Researcher: The target is a predicted transcriptional regulator from Faecalibacterium: MIATTRCKGGREQVREYLIEAREKAGLTQQDVANRIGISRQYYQMVETGERQKRMDLSLAGGLSVVLNIPIAEIVQRESAAQESERQEGGAHDAET

The starting antibody Fv, numbered sequentially along each chain, is: VH: EVQLVESGGGLVKPGGSLKLSCTASGFTFSSYSMSWVRQTPEKRLEWVAFIGRRGKLKYYPDTVKGRFTISRDNAENTLYLQMSSLKSEDTAIYYCARVDDDAMDYWGLGTTLTVSS VL: DIQMTQSPSSLSASLGGRVTITCKASQDIRNILAWYQHKPGKGPRLLIHYASTLAPGIPSRFSGSGSGRDYSFSISNLEPEDVATYYCLQALDDDSFGAGTKLELK

Here is the predicted structure of the unmutated complex.
């Protein structure tokens, strides 16, 4: 339990792996958004975890190409985040 | 149960200012993004502001950008909309809504703003 | 900005019947589309999100489908409580709503 510091419902964590890959590629958020076909604001929310709490496959595929991240790595990181939420979600669901 | 209660609406002259409040209960407020949406007299729904869970991400459509400011106080479970330079086209019922991912899953009953001379 | 063209603007149907409302987006919205019911004096009620997923507590006589730019919403076995205005919402880029469809019973 993370009672000392943190928030709770849904995906709480920033997708650091996207930010790191974008910066390594020398791209702005607008650059990624343009190539994916979404707004910069929406892409910013994907990076911060405010949107795409369960990342859809078409977005994952687009990010793999644009950010040069192997699709298997995106799947692995997103699956690990969902697994962590599922274990905590049992407790979170009981609260709501 | 999830409840959202808006307040602070009223009659204001063009150029005036008003601050709306929305008090949340029945859920962990700090875990959800929030939005304000208004219904015009023509029965159109228009999104007017979004705020992220921590109060750092804020977005507005061009129609209100620079005039409206969304904020939140997570300790008081309260969402705010500060409106200034009000115009007659801002006349509407203003709803606060809880955002769960890409959908607004719970809404209040609304508070009415009328802007007229 | 993404424009949502909702059709029809109003419709009238018989109890127990079926209606279909459509929304067309000005560009691909990747199924990031919700349907809302709105009755006077109340806040809108979420019915469907991600184009086809029922919100919790919504009966299966409500349904949604579509992809890309073209989305449909249907109510089967119409009941008196379904008299309302219905809106689609895209949440991909600067949330925007369809103009609404007012449903009345014959």
């Amino acid at each position: 339990m993370i009672a000392t510091t943190r928030c709770k419902g849904g995906r709480e964590q920033v997708r650091e792996y996207l930010i790191e890959a974008r910066e390594k590629a020398g791209l702005t958020q607008q650059d990624v958004a343009n190539r994916i076909g979404i707004s910069r604001q929406y892409y910013q929310m994907v990076e911060t975890g405010e949107r795409q709490k369960r990342m859809d496959l078409s977005l994952a595929g687009g990010l793999s190409v644009v950010l040069n991240i192997p699709i298997a790595e995106i799947v692995q990181r997103e699956s690990a985040a969902q697994e962590s939420e599922r274990q905590e979600g049992g407790a979170h669901d009981a609260e709501t | 149960e999830v409840q959202l209660v808006e307040s602070g609406g009223g009659l204001v002259k063009p150029g005036g200012s008003l601050k709306l409040s929305c008090t949340a209960s029945g859920f962990t407020f700090s875990s959800y993004s929030m939005s304000w949406v208004r219904q015009t007299p023509e029965k159109r729904l228009e999104w007017v502001a979004f705020i992220g869970r921590r109060g750092k991400l804020k977005y507005y459509p061009d129609t209100v950008k620079g005039r409206f400011t969304i904020s939140r106080d997570n300790a008081e479970n309260t969402l705010y909309l500060q409106m200034s330079s009000l115009k007659s086209e801002d006349t509407a019922i203003y709803y606060c809504a809880r955002v769960d991912d890409d959908a607004m899953d719970y809404w209040g009953l609304g508070t009415t703003l009328t802007v007229s001379s | 900005d993404i424009q949502m063209t909702q059709s029809p603007s109003s419709l009238s149907a018989s109890l127990g019947g079926r209606v279909t409302i459509t929304c067309k987006a000005s560009q691909d919205i990747r199924n990031i589309l919700a349907w809302y019911q709105h009755k006077p004096g109340k806040g809108p009620r979420l019915l469907i999100h991600y184009a086809s997923t029922l919100a919790p507590g919504i009966p299966s006589r409500f349904s949604g489908s579509g992809s890309g730019r073209d989305y449909s919403f249907s109510i089967s076995n119409l009941e008196p409580e379904d008299v309302a205005t219905y809106y689609c919402l895209q949440a991909l880029d600067d949330d925007s709503f369809g103009a609404g469809t007012k449903l009345e019973l014959k």

Modeller: All structures and binding effects here are computed by a model rather than measured.

Researcher: What do H:D102->T in CDR-H3 and L:D95->Y in CDR-L3 do?

Modeller: The variant scores far below the starting design, our reference. Both aspartates only graze target R51, but without them no reliable pose emerges, so their negative charge may matter.

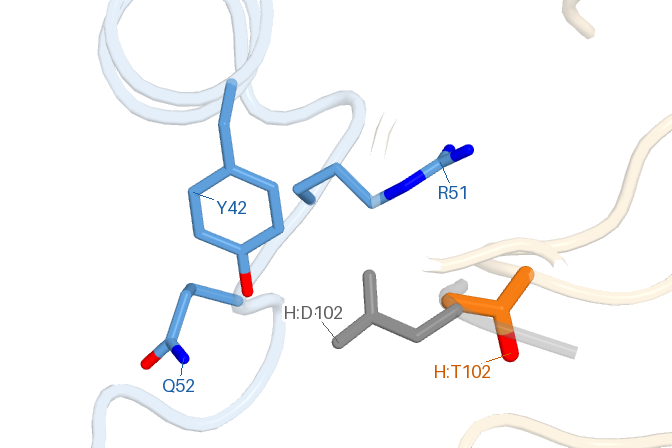
H:D102->T near target Y42 and R51, with the old side chain gray, the new one orange and target residues blue. In every panel, a dashed line is a polar contact in that particular model; the text goes by what most predictions agree on, which may be fewer bonds.

Researcher: And H:D100->T in CDR-H3 with L:D93->E in CDR-L3?

Modeller: Predicted binding is much weaker. H:D100 forms a salt bridge with target K53, and L:D93 rests against target S39. The new pose is uncertain, but threonine cannot keep that charge pair, a plausible cost.

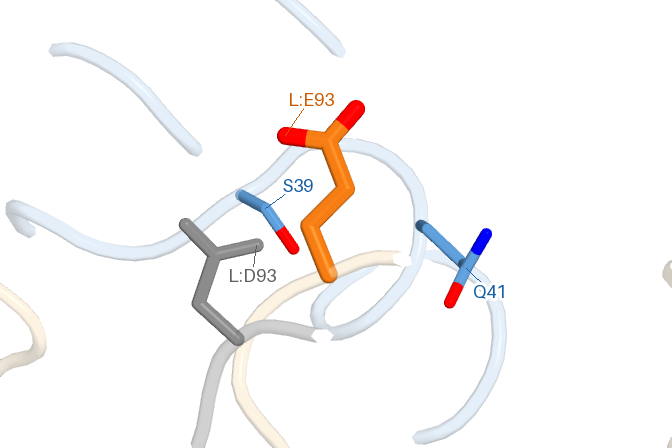
L:D93->E beside target S39 and Q41.

Researcher: What about H:R53->K in CDR-H2 with L:L92->D in CDR-L3?

Modeller: The modelled interface improves, making this the reference. The lysine gives up arginine's salt bridge to target E50, keeps the backbone hydrogen bond, and adds bonds to target Q13 and the G49 backbone. L:D92 loses leucine's packing against target I38 and Y42.

The pose also shifts: L:D94 gains a hydrogen bond to target Q41, while H:L57 leaves target T48 and L:R30 leaves target S58. Neither replacement can be credited alone.

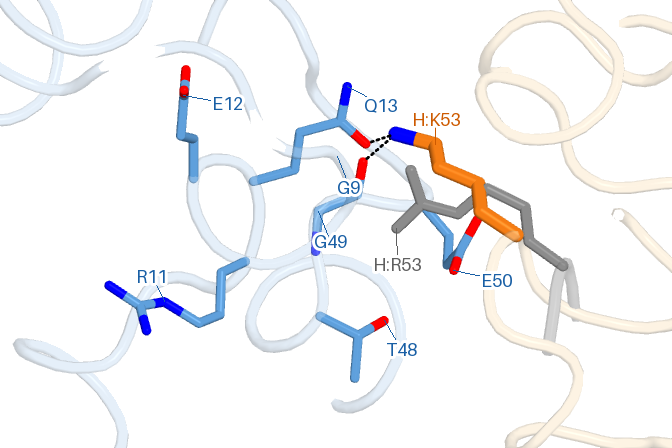
H:R53->K among target Q13, G49 and E50.

Researcher: How do H:F27->L in CDR-H1 and H:G52->R in CDR-H2 fare?

Modeller: They underperform badly in silico, with no dependable pose. H:F27 only brushes target T96, as H:G52 does target E50. Arginine may not fit where glycine sits.

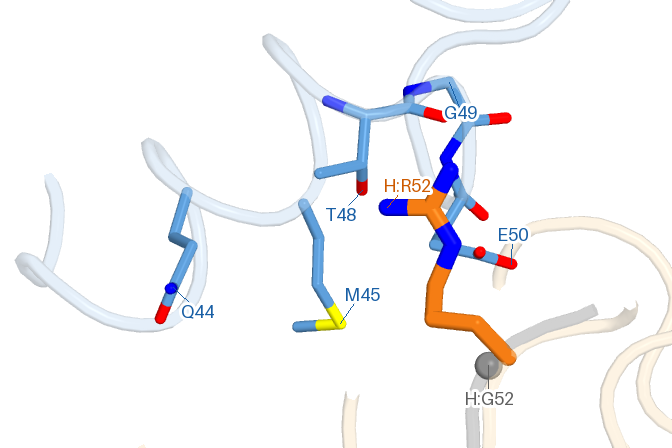
H:G52->R laid onto the reference pose near target T48 and E50.

Researcher: What comes of H:S31->D in CDR-H1 with L:D93->N?

Modeller: Predicted binding is greatly reduced. H:S31 has no steady partner, and the aspartate merely skims target G9, G10 and R11. L:N93 still lies against target S39, and H:L57 regains target T48. These contacts don't explain the drop.

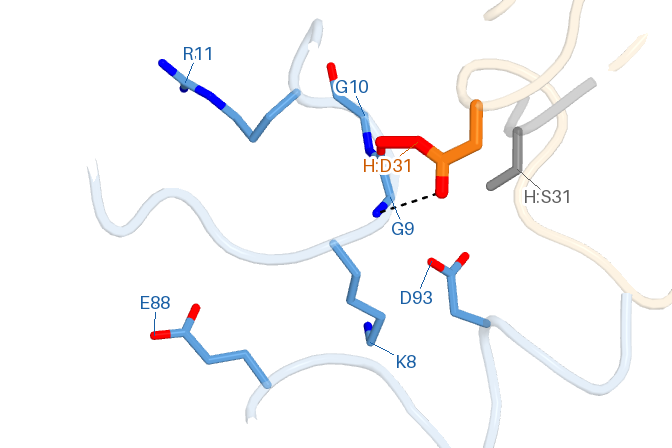
H:S31->D near target G9, G10 and R11.

Researcher: And H:F50->R with H:L57->Q, both in CDR-H2?

Modeller: The modelled interface deteriorates sharply. The original residues lie against a target helix, H:F50 on M45 and H:L57 on Q44. The variant has no trustworthy pose; polar replacements probably suit this surface poorly.

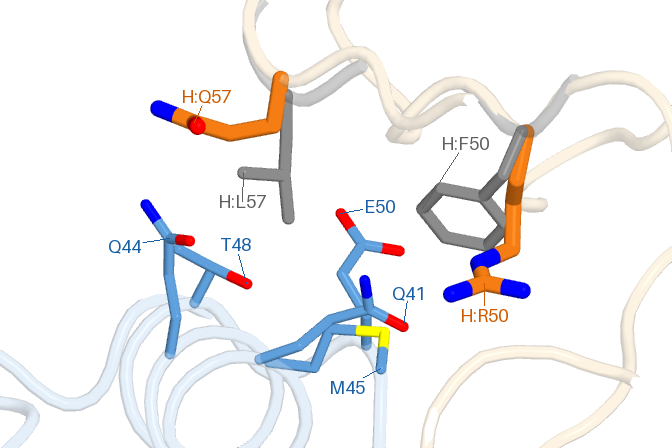
H:F50->R and H:L57->Q laid onto the reference pose by target Q44 and M45.

Researcher: What about H:F50->W with H:Y59->S in the same loop?

Modeller: This scores far below the reference, and its placement is unclear. H:Y59 packs against target Q41 and M45 and hydrogen-bonds to Q44. Serine is probably too short for that, and tryptophan may crowd M45.

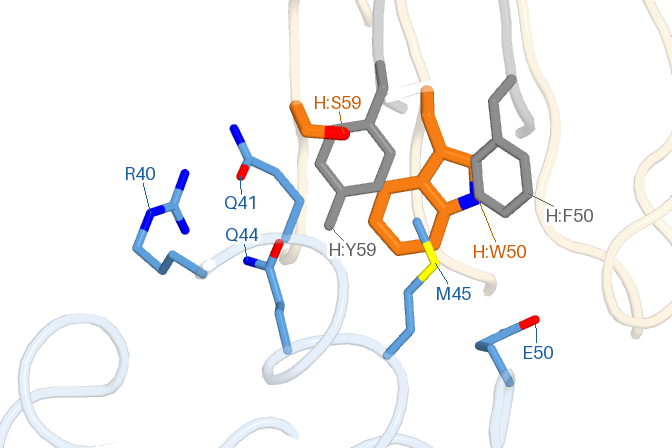
H:F50->W and H:Y59->S with target Q41, Q44 and M45.

Researcher: How does the round with H:D101->Y in CDR-H3 and L:A91->D in CDR-L3 go?

Modeller: Predicted binding is far weaker, without a settled pose. H:D101 hydrogen-bonds to the backbone of target Q52 and K53, and both original residues bond to target R51 through their own backbones. Larger side chains may disrupt this close fit.

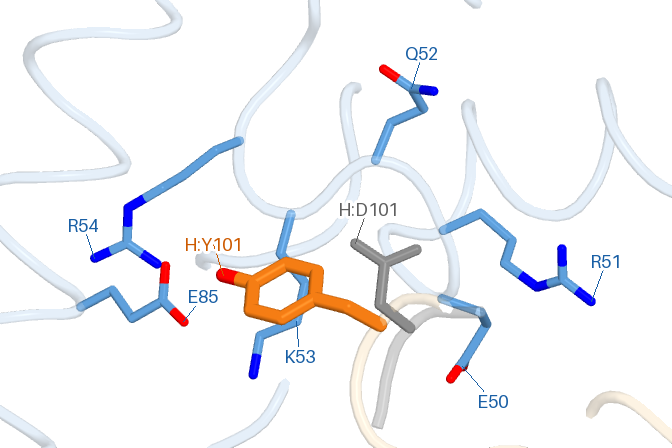
H:D101->Y laid onto the reference pose beside target R51, Q52 and K53.

Researcher: And H:K53->R with H:D102->S?

Modeller: The pair underperforms heavily in silico. Arginine recovers the salt bridge to target E50 but loses the bonds to Q13 and G49. H:S102, like the aspartate, hardly reaches target R51. The lost bonds or the lost charge could be responsible.

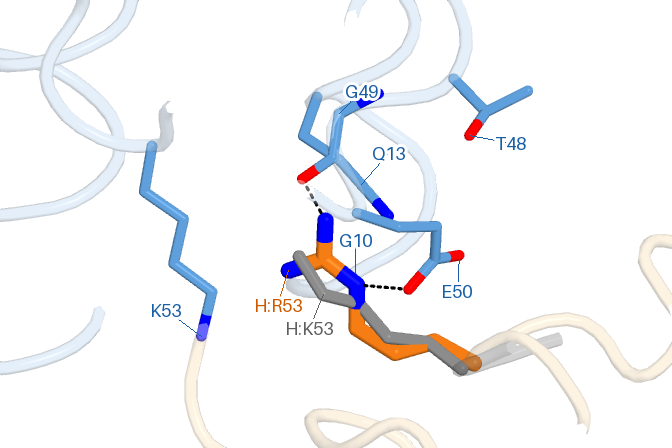
H:K53->R near target Q13, G49 and E50.

Researcher: What do L:D92->E and L:D93->N do together?

Modeller: Predicted binding is stronger, and both join the reference. Where L:D92 only skims target S39 and Y42, L:E92 hydrogen-bonds with the side chain and backbone of S39. L:N93 keeps its packing there. Glutamate's extra reach may explain the gain, though it isn't isolated.

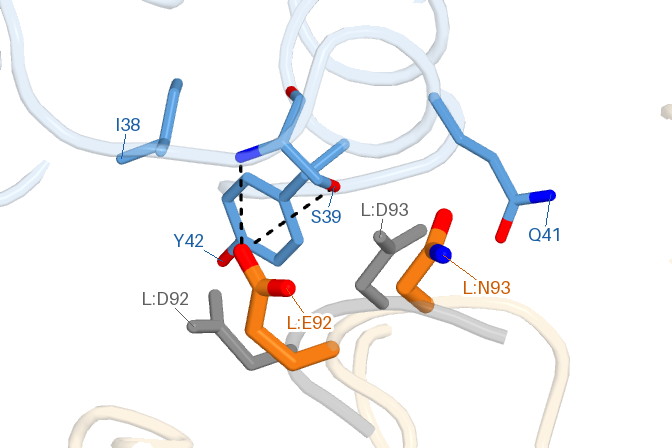
L:D92->E and L:D93->N around target S39 and Y42.

Researcher: What about H:G26->T in CDR-H1 with H:K56->E in CDR-H2?

Modeller: Predicted binding is essentially unchanged, so the reference stays. H:T26 loses a glancing contact with target T96, and H:E56 trades packing against target T5 for a faint touch on R11. Both positions look peripheral.

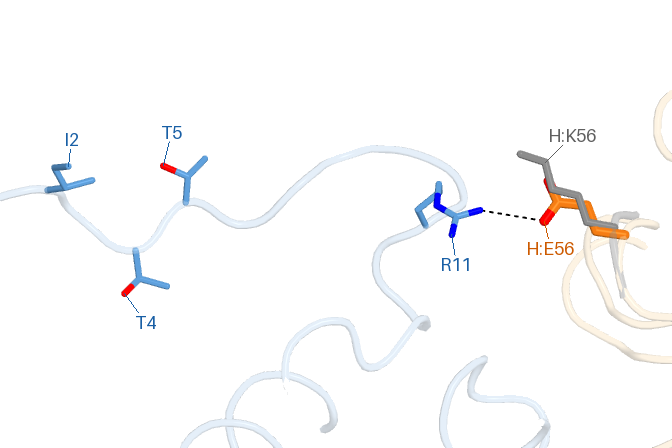
H:K56->E near target T5 and R11.

Researcher: And H:S31->N with H:L57->V?

Modeller: That scores well below the reference, a large drop, with no reliable pose. H:S31 has no steady contact to lose, whereas H:L57 leans on target Q44. Valine may fall short of it, though the asparagine could also be at fault.

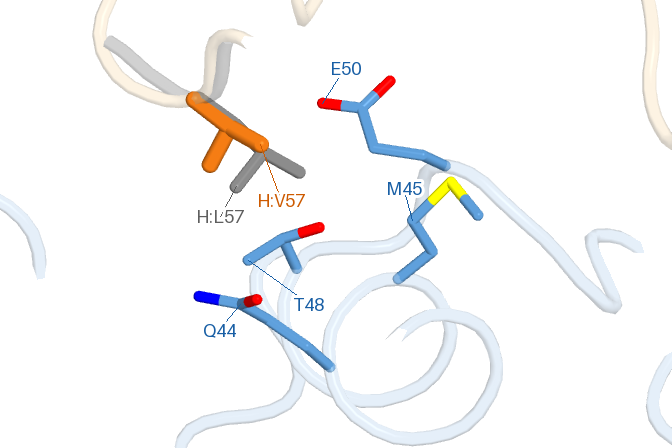
H:L57->V laid onto the reference pose near target Q44.

Researcher: How do H:S33->Y in CDR-H1 and H:K56->T compare?

Modeller: The modelled interface deteriorates severely, leaving the pose unresolved. H:S33 hydrogen-bonds to target E50, and H:K56 rests on target T5. Since H:E56 appears tolerated, bulky tyrosine in the small serine's place is the likelier cause.

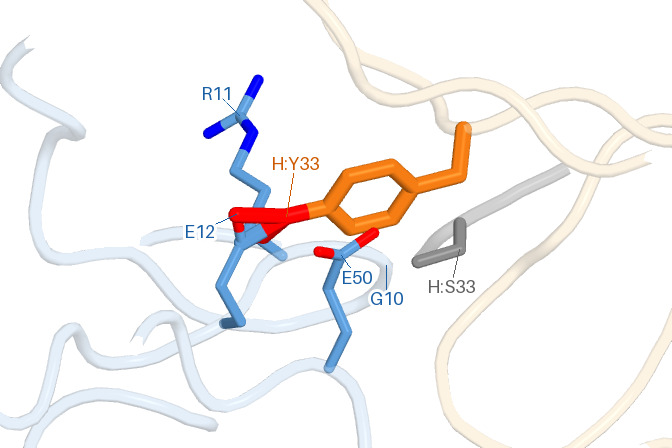
H:S33->Y near target E12 and E50.

Researcher: What happens with H:Y59->S and L:N93->Y?

Modeller: Predicted binding is sharply reduced, and no clear pose forms. Serine again removes the side chain that meets target Q41, Q44 and M45. Tyrosine may also be too large for the place L:N93 holds against target S39.

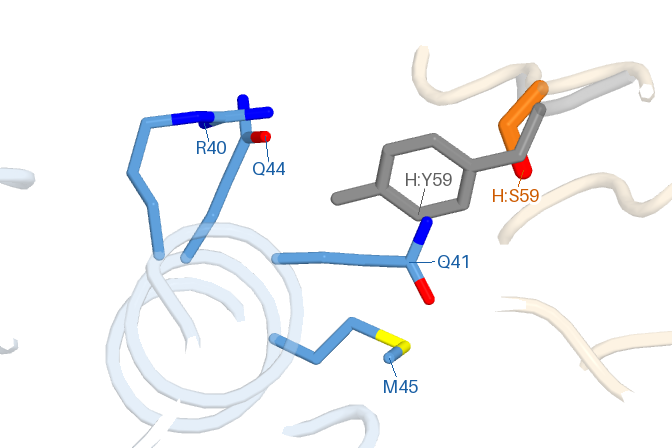
H:Y59->S laid onto the reference pose by target Q41, Q44 and M45.

Researcher: And H:F50->M with L:E92->I?

Modeller: They score far below the reference, with the pose in doubt. Isoleucine's side chain cannot hydrogen-bond to target S39 as glutamate's can. Methionine stays hydrophobic but lacks the flat ring that meets target M45. Either loss might matter.

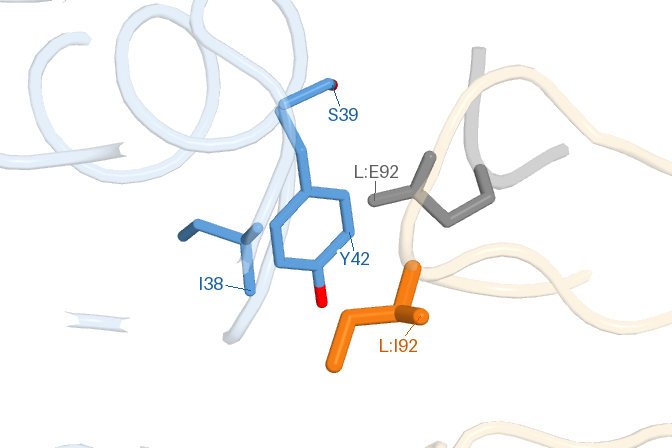
L:E92->I beside target I38, S39 and Y42.

Researcher: What about H:K53->L with H:K56->W?

Modeller: Predicted binding is much weaker. H:K53 bonds with target G49 and E50, while H:K56 touches target T5. No convincing pose remains, perhaps because hydrophobic residues remove positive charge near the acidic E50.

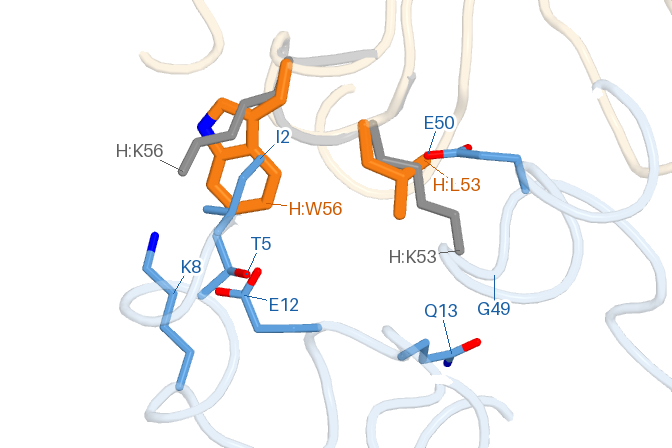
H:K53->L and H:K56->W laid onto the reference pose near target T5, G49 and E50.

Researcher: How do L:R30->N in CDR-L1 and L:Y50->R in CDR-L2 fare?

Modeller: They outperform the reference in silico and are carried forward. L:N30 swaps arginine's packing against target I38 for a hydrogen bond to the G37 backbone. L:Y50 only grazes target Y42, whereas L:R50 forms a salt bridge with target D56. H:D102 also gains a hydrogen bond to target Y42 and a salt bridge with R51. The benefit plausibly comes from this wider polar network.

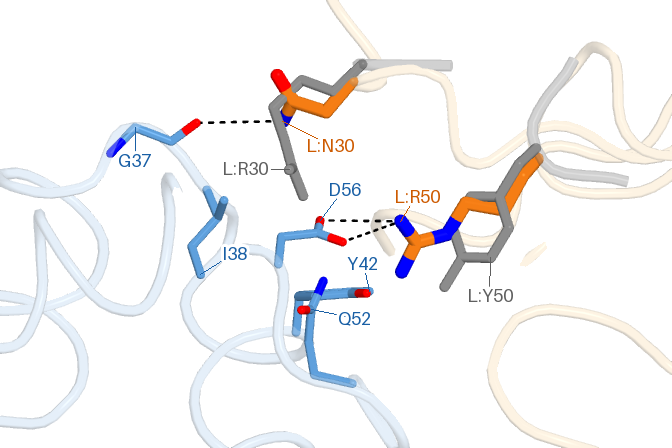
L:R30->N and L:Y50->R with target G37, I38, Y42 and D56.

Researcher: And H:Y59->A with L:D94->L in CDR-L3?

Modeller: The modelled interface deteriorates greatly. Alanine keeps none of tyrosine's steady contacts, and leucine lies against target Q41 without aspartate's hydrogen bonds. H:L57 picks up target M45, apparently too little to compensate.

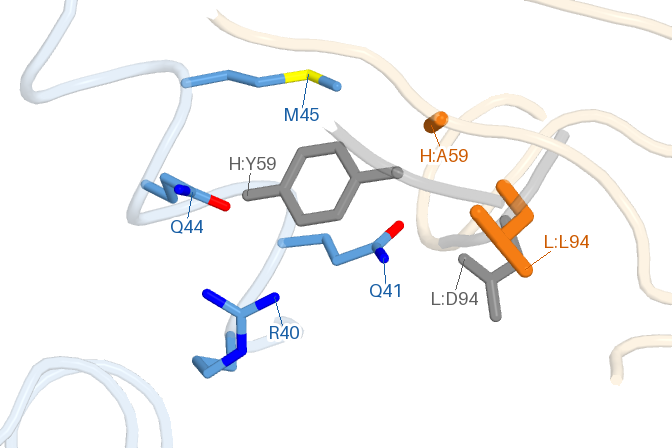
H:Y59->A and L:D94->L near target Q41, Q44 and M45.

Researcher: Which design is best overall?

Modeller: The one carrying H:R53->K, L:R30->N, L:Y50->R, L:L92->E and L:D93->N. It scores far above the start, with a confidently predicted interface: VH: EVQLVESGGGLVKPGGSLKLSCTASGFTFSSYSMSWVRQTPEKRLEWVAFIGKRGKLKYYPDTVKGRFTISRDNAENTLYLQMSSLKSEDTAIYYCARVDDDAMDYWGLGTTLTVSS VL: DIQMTQSPSSLSASLGGRVTITCKASQDINNILAWYQHKPGKGPRLLIHRASTLAPGIPSRFSGSGSGRDYSFSISNLEPEDVATYYCLQAENDDSFGAGTKLELK

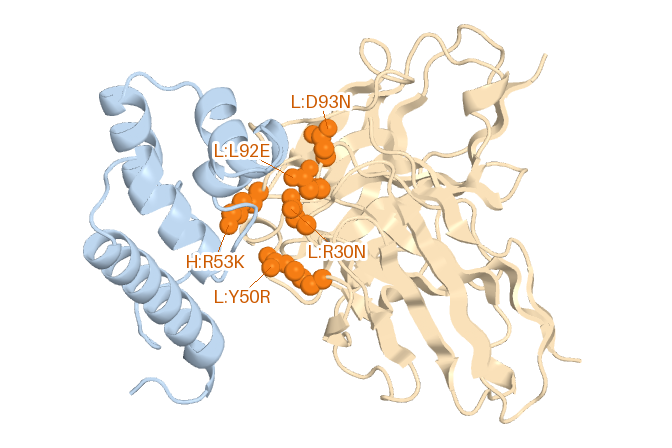
The final complex, with the target pale blue, the binder pale orange and side chains that differ from the start as orange spheres.

Researcher: What does this target want from a binder?

Modeller: The predictions favor a small hydrophobic patch amid polar contacts. Aromatic H:F50 and H:Y59, with H:L57, cover target Q41, Q44 and M45. Acidic H:D100, H:D101 and H:D102 complement the basic target loop from R51 to K53, and positive L:R50 pairs with target D56.

They also favor hydrogen-bonding residues of suitable length: small H:S33 and long H:K53 around target E50, L:E92 at target S39, L:D94 at target Q41 and L:N30 at target G37.

They disfavor shrinking H:Y59, making the patch polar, removing the CDR-H3 acids, or adding bulk at H:S33 and H:G52. Because the replacements come in pairs, each preference at a single position remains an inference.